# Minibinder edits against a DUF721 domain-containing protein

A phenylalanine, set between an arginine and a glutamate on a helix, is the most distinctive residue of this site on a DUF721 domain-containing protein from a Gammaproteobacteria bacterium. All structures and outcomes here are computed, and none has been tested in the laboratory.

Target sequence: MVMKKISSFIPKHVVNKKDIISNIQIILKHISAHEIKDGFQVISLKDGVLLIACKNPETATILRFEKRKYINEINLKSKECIDDIKIVVS

Starting minibinder, 93 residues: SEKAEKLMKLVLVVLKYLAKKLGLKSVSEKVIEKAKKWVAELAKKIEKKEEEEEEEEEDDEEYALKVLDEDLDKLKKFKEELEEEAKEEKESS

Predicted complex (target, then binder):
């Protein structure tokens, strides 16, 4: 018996990892504070963990504090189910 | 210490961010003083831990981020204080 999330099959372009990353980046830029929206880049999604690179420690600190809010918004607005966000400063 | 300065910068960034979201013009001096005390205590704990272990080669800013990530619950307590201050400002409008 197949128990599938119907919404997970609708966007065929979501299978392409570049498109998935770009969509998540757009979502995060839309919901993030003005002070940090230009300070981060979504790098990858692997095993439910979203990797974000930040330009500076200030942006990283705000993202870490708001991590759960962003996870919830991404899972609500995208077809992905992410469990955690890992943040690095580069 | 240099690590304490970087920690305080990051804590202030979060506090100023929260104050802005709550409609406050600034972070009160009371909250800043409490944050300074907490950062100083945290920096002392870090120095003690380094004496017991080999020094890490991580950048001070990256290390400060790790320390803050471990103690996010304390930043949430500061958020609660800022929320109370925002209630007082709404009353005075």

The starting design has no reliable pose on the target. Each mutant is made from the best design so far and compared with it. Edited residues always belong to the binder.

## Mutant 1

Glutamate goes in place of Val14 on the binder's first helix, with tyrosine in place of Lys76 and phenylalanine in place of Lys79 on the third. None of the old residues has an established contact. Predicted affinity decreases, and the edits are dropped. The mutant also lacks a dependable pose, so contacts cannot explain the loss.

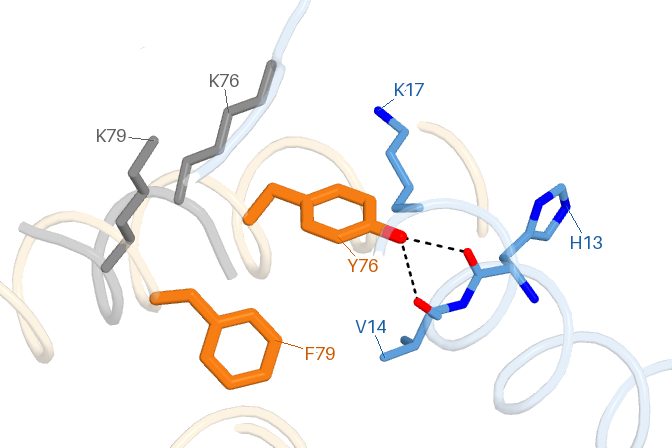
Tyrosine in place of Lys76 and phenylalanine in place of Lys79 near target His13, Val14 and Lys17, with old side chains gray, new ones orange and target residues blue. Only one of the repeated predictions is pictured each time, with dashes for its possible hydrogen bonds; the discussion ignores those that don't recur across predictions.

## Mutant 2

Leucine in place of Tyr17, which has no known partner yet, removes an aromatic ring and hydroxyl from the first helix. This is expected to hurt binding, and tyrosine stays. With placement still uncertain, no cause can be assigned.

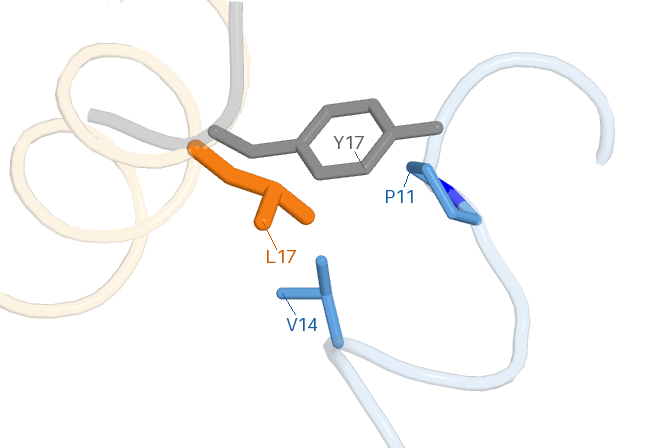
Leucine in place of Tyr17, with target Pro11 and Val14.

## Mutant 3

Three leucines without defined contacts change: alanine in place of Leu10 on the first helix, and phenylalanine in place of Leu72 and aspartate in place of Leu75 on the third. Predicted affinity is lower, and the leucines remain. No reliable pose emerges to separate the effects.

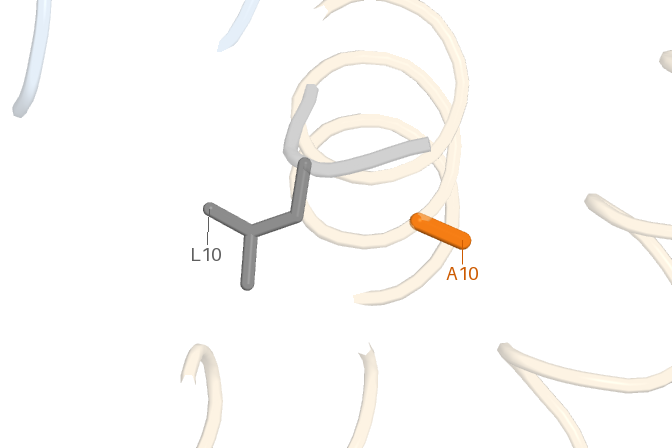
Alanine in place of Leu10, with no target residue near enough to draw.

## Mutant 4

The first helix takes histidine in place of Tyr17 and glutamate in place of Leu18, and the third takes tyrosine in place of Leu65. The old residues have no settled partners. The set is expected to hurt and is discarded. The binding mode remains unresolved, as does the reason.

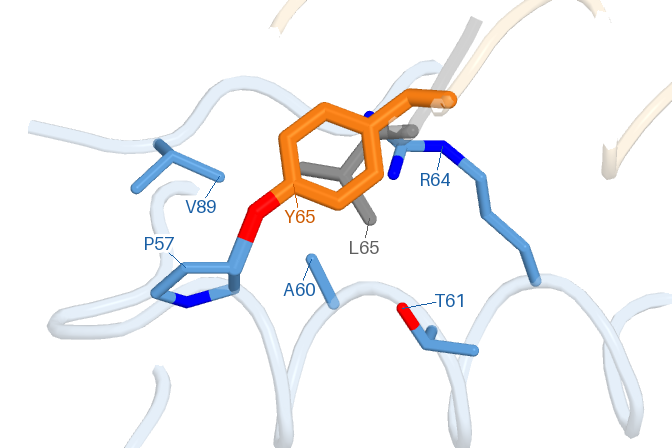
Tyrosine in place of Leu65, with target Pro57, Ala60, Thr61, Arg64 and Val89.

## Mutant 5

Phenylalanine in place of Tyr17 comes with glutamine in place of Glu61 and lysine in place of Leu65, both on the third helix. No contacts are known for the originals. Predicted affinity decreases, so nothing is retained. The pair makes the third helix more positive, but without a trustworthy pose that cannot be linked to the result.

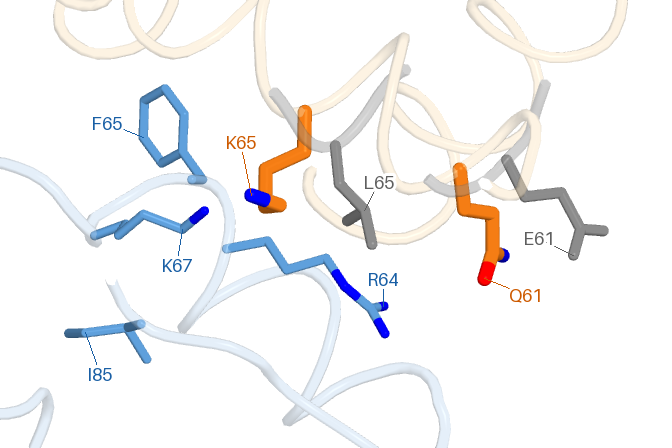
Lysine in place of Leu65 and glutamine in place of Glu61, with target Arg64, Phe65, Lys67 and Ile85.

## Mutant 6

This mutant has glutamine in place of Lys20 on the first helix, plus glutamate in place of Leu68 and arginine in place of Lys79 on the third, all positions without assigned contacts. Predicted affinity is lower, and the starting design stands. An uncertain pose again leaves the loss unexplained.

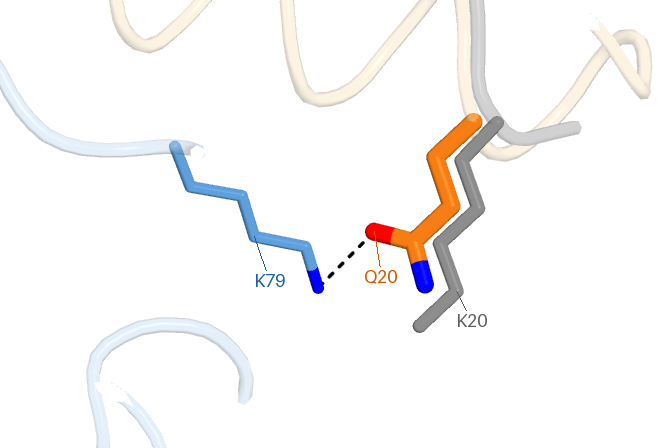
Glutamine in place of Lys20, with target Lys79.

## Mutant 7

The third helix receives glutamine in place of Glu62, isoleucine in place of Ala64 and phenylalanine in place of Leu72, none previously located against the target. Predicted affinity increases, and all three edits carry forward.

The binder now has a credible pose. Its Phe72 lies against target Arg64 and Phe65, Gln62 grazes target Val89, and Ile64 makes no consistent contact. An aromatic ring suits both a neighbouring ring and arginine's flat side chain, but no edit is isolated, and Phe72 also appears in mutant 3, which has no such pose.

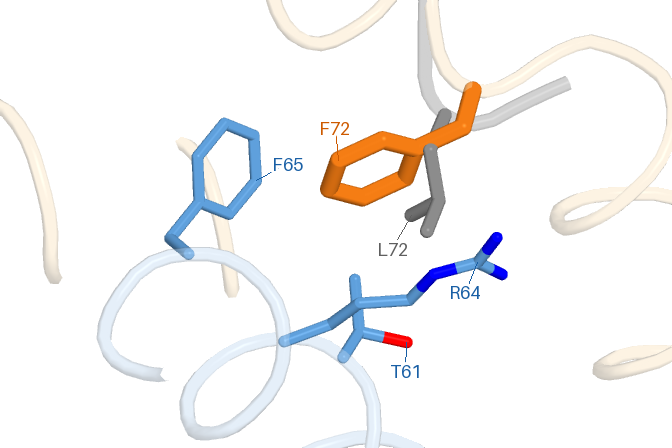
Phenylalanine in place of Leu72, with target Thr61, Arg64 and Phe65.

## Mutant 8

Glutamine goes in place of Leu65, which rests on target Ala60 and Val89. Predicted affinity is about the same, and leucine stays. The glutamine keeps both contacts, reaches target Pro57 and hydrogen bonds to target Thr61. The new bond may only repay the cost of taking an amide out of water.

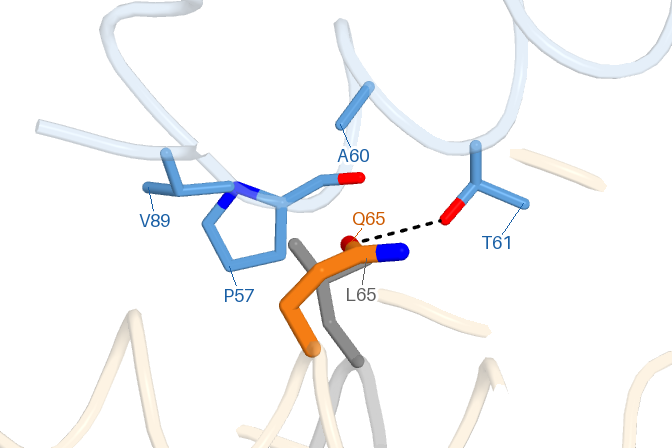
Glutamine in place of Leu65, with target Pro57, Ala60, Thr61 and Val89.

## Mutant 9

Proline goes in place of Val14, a first-helix residue touching target Thr61. Predicted affinity decreases sharply, and valine is kept. The pose is no longer reliable. Proline cannot donate a backbone hydrogen bond, so it probably distorts the helix where it meets the target.

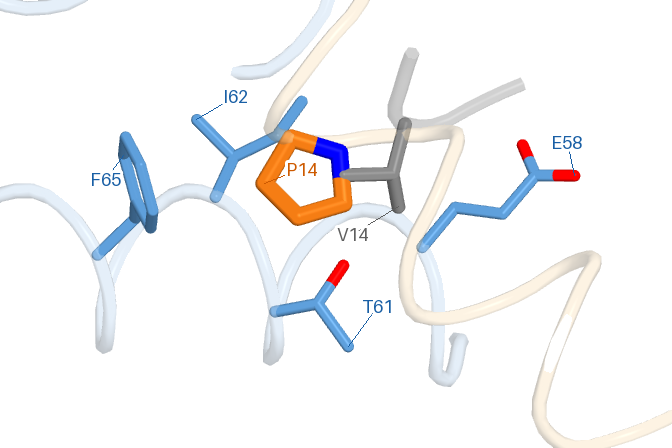
Proline in place of Val14, with target Glu58, Thr61, Ile62 and Phe65.

## Mutant 10

The edits are glycine in place of Tyr17, arginine in place of Glu61 and methionine in place of Phe72. On the target, the tyrosine touches Ala33 and Ile62, the glutamate Pro57, and the phenylalanine Arg64 and Phe65. Predicted affinity is far lower, and the set is rejected. No dependable pose survives. Losing two aromatic rings and adding helix-weakening glycine could both contribute.

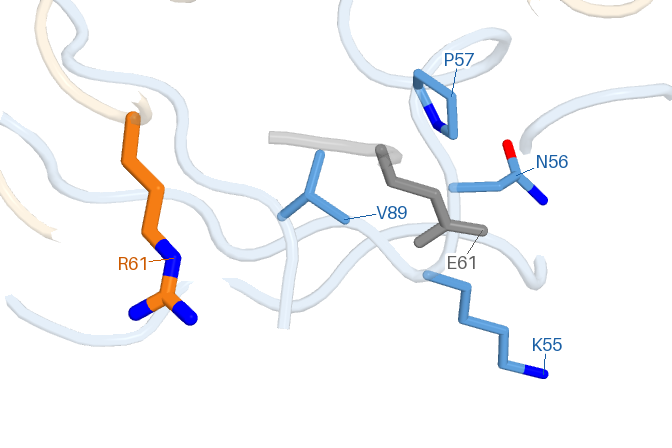
Arginine in place of Glu61, with target Lys55, Asn56, Pro57 and Val89.

## Mutant 11

Arginine goes in place of Lys20, which forms a salt bridge with Glu35 in a target loop. Predicted affinity increases greatly, and the edit is adopted.

Arg20 keeps the bridge and also leans on target His34. Binder Tyr17 gains packing against target Glu35 and Glu66, while binder Lys21 loses its salt bridge to Glu66. Since the charge is unchanged, the gain probably comes from arginine's broad guanidinium group, which can pair with a carboxylate while covering more of the loop.

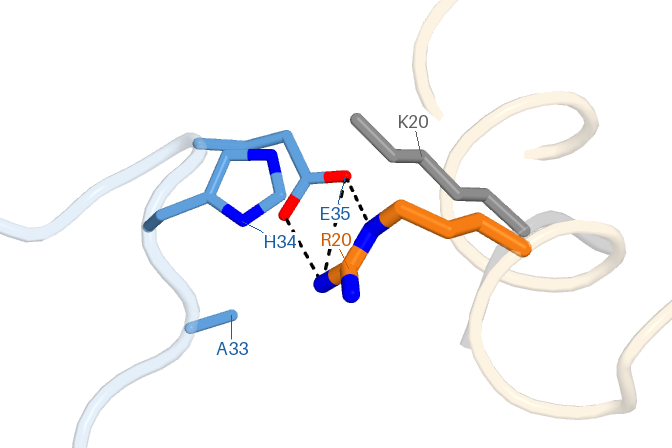
Arginine in place of Lys20, with target Ala33, His34 and Glu35.

## Mutant 12

Glutamate in place of Tyr17 joins isoleucine in place of Arg20 and leucine in place of Phe72. The tyrosine contacts target Ala33, Glu35, Ile62 and Glu66, hydrogen bonding to the last. The arginine engages target His34 and Glu35, and the phenylalanine target Arg64 and Phe65.

Together the edits are expected to hurt badly, and none is kept. The pose becomes uncertain. Plausibly, the new glutamate repels the two target glutamates just as the salt bridge and Phe72's ring are lost.

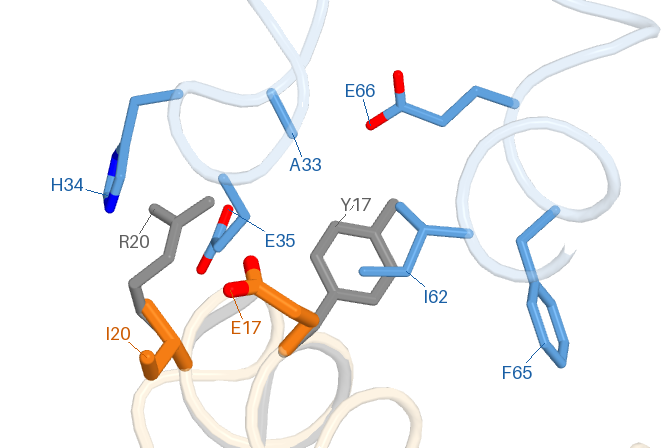
Glutamate in place of Tyr17 and isoleucine in place of Arg20, with target Ala33, His34, Glu35, Ile62, Phe65 and Glu66.

## Mutant 13

Asparagine goes in place of Leu65, which now touches only target Ala60. Predicted affinity is much higher, making this the best design so far.

Asn65 nestles against target Pro57 and Val89 and hydrogen bonds to target Arg64. Binder Val14 also gains contact with target Glu58, and binder Ile64 with Pro57. Polarity alone seems insufficient, since glutamine is neutral in mutant 8, albeit before Arg20 is present. The shorter amide may reach Arg64 while letting the helices settle closer.

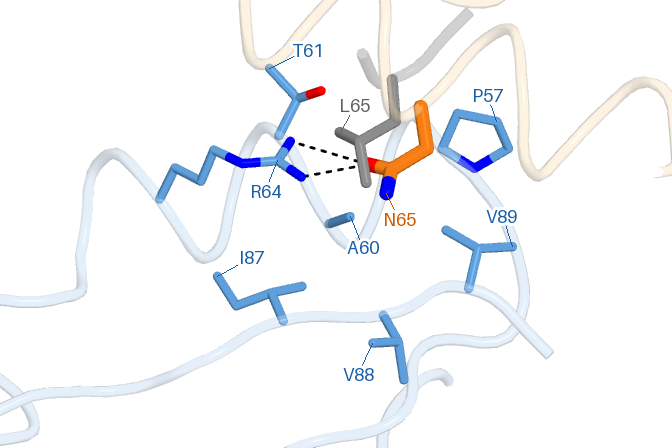
Asparagine in place of Leu65, with target Pro57, Ala60, Thr61, Arg64, Ile87, Val88 and Val89.

## Mutant 14

Serine goes in place of Glu61, which lies against target Pro57. Predicted affinity is essentially unchanged, and glutamate remains. Serine preserves that contact, though binder Val14 loses touch with target Phe65. Neither length nor negative charge appears essential here.

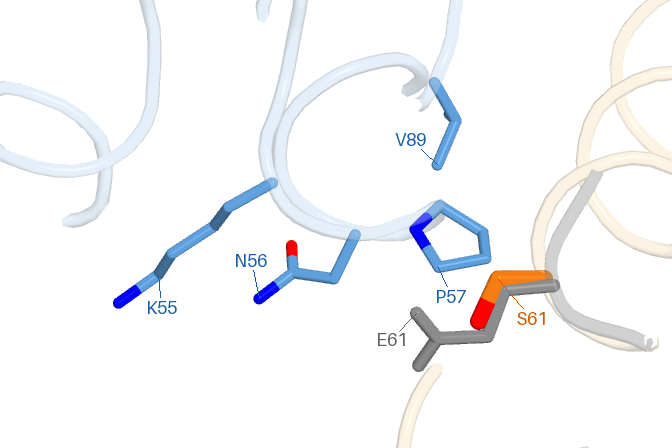
Serine in place of Glu61, with target Lys55, Asn56, Pro57 and Val89.

## Mutant 15

The third helix takes isoleucine in place of Leu68, which only brushes target Pro57 and Thr61. The edit is expected to make little difference and is not adopted. Isoleucine packs against Thr61, as binder Phe72 now does, and binder Glu61 reaches target Asn56. Binder Val14 loses target Glu58, however, so these small shifts may cancel.

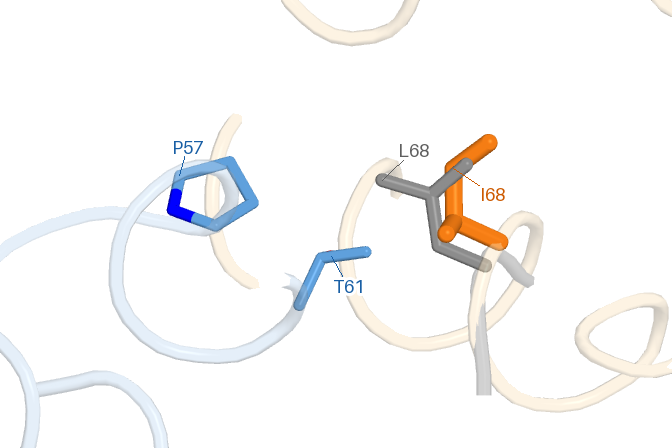
Isoleucine in place of Leu68, with target Pro57 and Thr61.

## Mutant 16

Glutamine in place of Leu18 accompanies lysine in place of Arg20 and lysine in place of Gln62. The leucine rests on target Phe65, the arginine holds target His34 and Glu35, and the glutamine hydrogen bonds to the backbone of target Val89.

Predicted affinity decreases steeply, and the edits are set aside. The mutant has no secure pose. Undoing the arginine of mutant 11 probably contributes, and a polar neighbour may suit target Phe65 poorly.

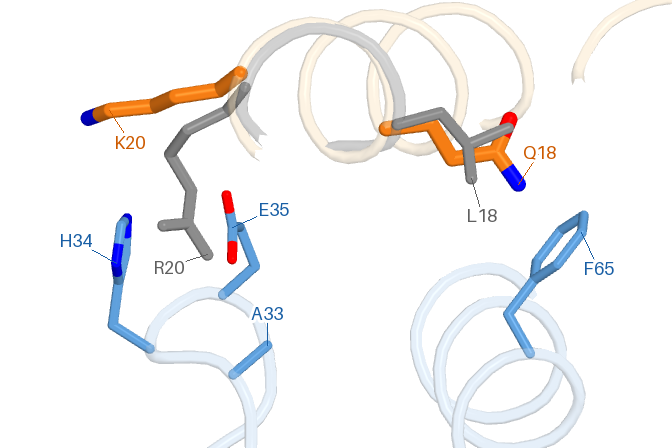
Lysine in place of Arg20 and glutamine in place of Leu18, with target Ala33, His34, Glu35 and Phe65.

## Mutant 17

Here arginine is in place of Leu10, phenylalanine in place of Arg20 and tryptophan in place of Asp69 on the third helix. The leucine contacts target Pro57 and Glu58, while the arginine and aspartate form salt bridges with target Glu35 and Arg64, respectively.

Predicted affinity is much lower, and the edits are discarded. The pose cannot be trusted. Removing both bridges is a likely cause, though added bulk could also interfere.

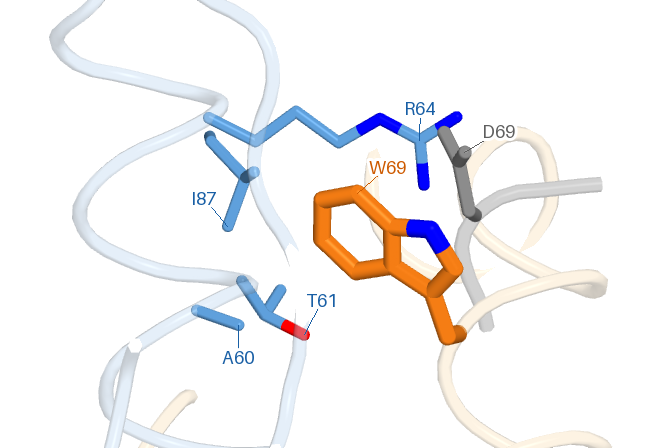
Tryptophan in place of Asp69, with target Ala60, Thr61, Arg64 and Ile87.

## What the target wants from a binder

The best design overall is mutant 13, carrying Arg20, Gln62, Ile64, Asn65 and Phe72. Its modelled interface is confident, and its predicted affinity is far higher than at the start.

Final sequence: SEKAEKLMKLVLVVLKYLARKLGLKSVSEKVIEKAKKWVAELAKKIEKKEEEEEEEEEDDEQYINKVLDEDFDKLKKFKEELEEEAKEEKESS

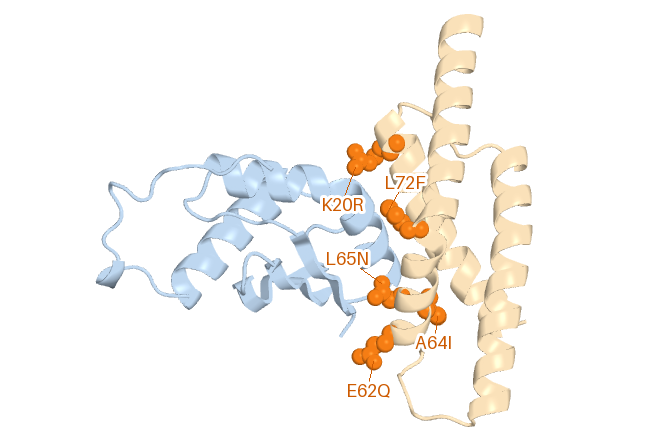
The final complex, with the target pale blue, the binder pale orange and side chains that differ from the start as orange spheres.

The predictions favor two helices that surround target Phe65 with nonpolar groups, here binder Val14, Leu18, Phe72 and Leu75, with Lys79 alongside. Binder Leu10 and Ile64 cover target Pro57.

The clearest preferences, each shown by a single edit, are arginine at binder position 20, facing target His34 and Glu35, and asparagine at 65, bonding to target Arg64. Binder Tyr17 and Asp69 complement target Glu66 and Arg64, and Gln62 meets the backbone of target Val89, although their individual contributions to this interface are not isolated. Binder positions 61 and 68 tolerate serine and isoleucine, respectively.

The predictions argue against proline at binder position 14, and against combined edits that strip away the aromatic rings at 17 and 72 or the salt bridges at 20 and 69.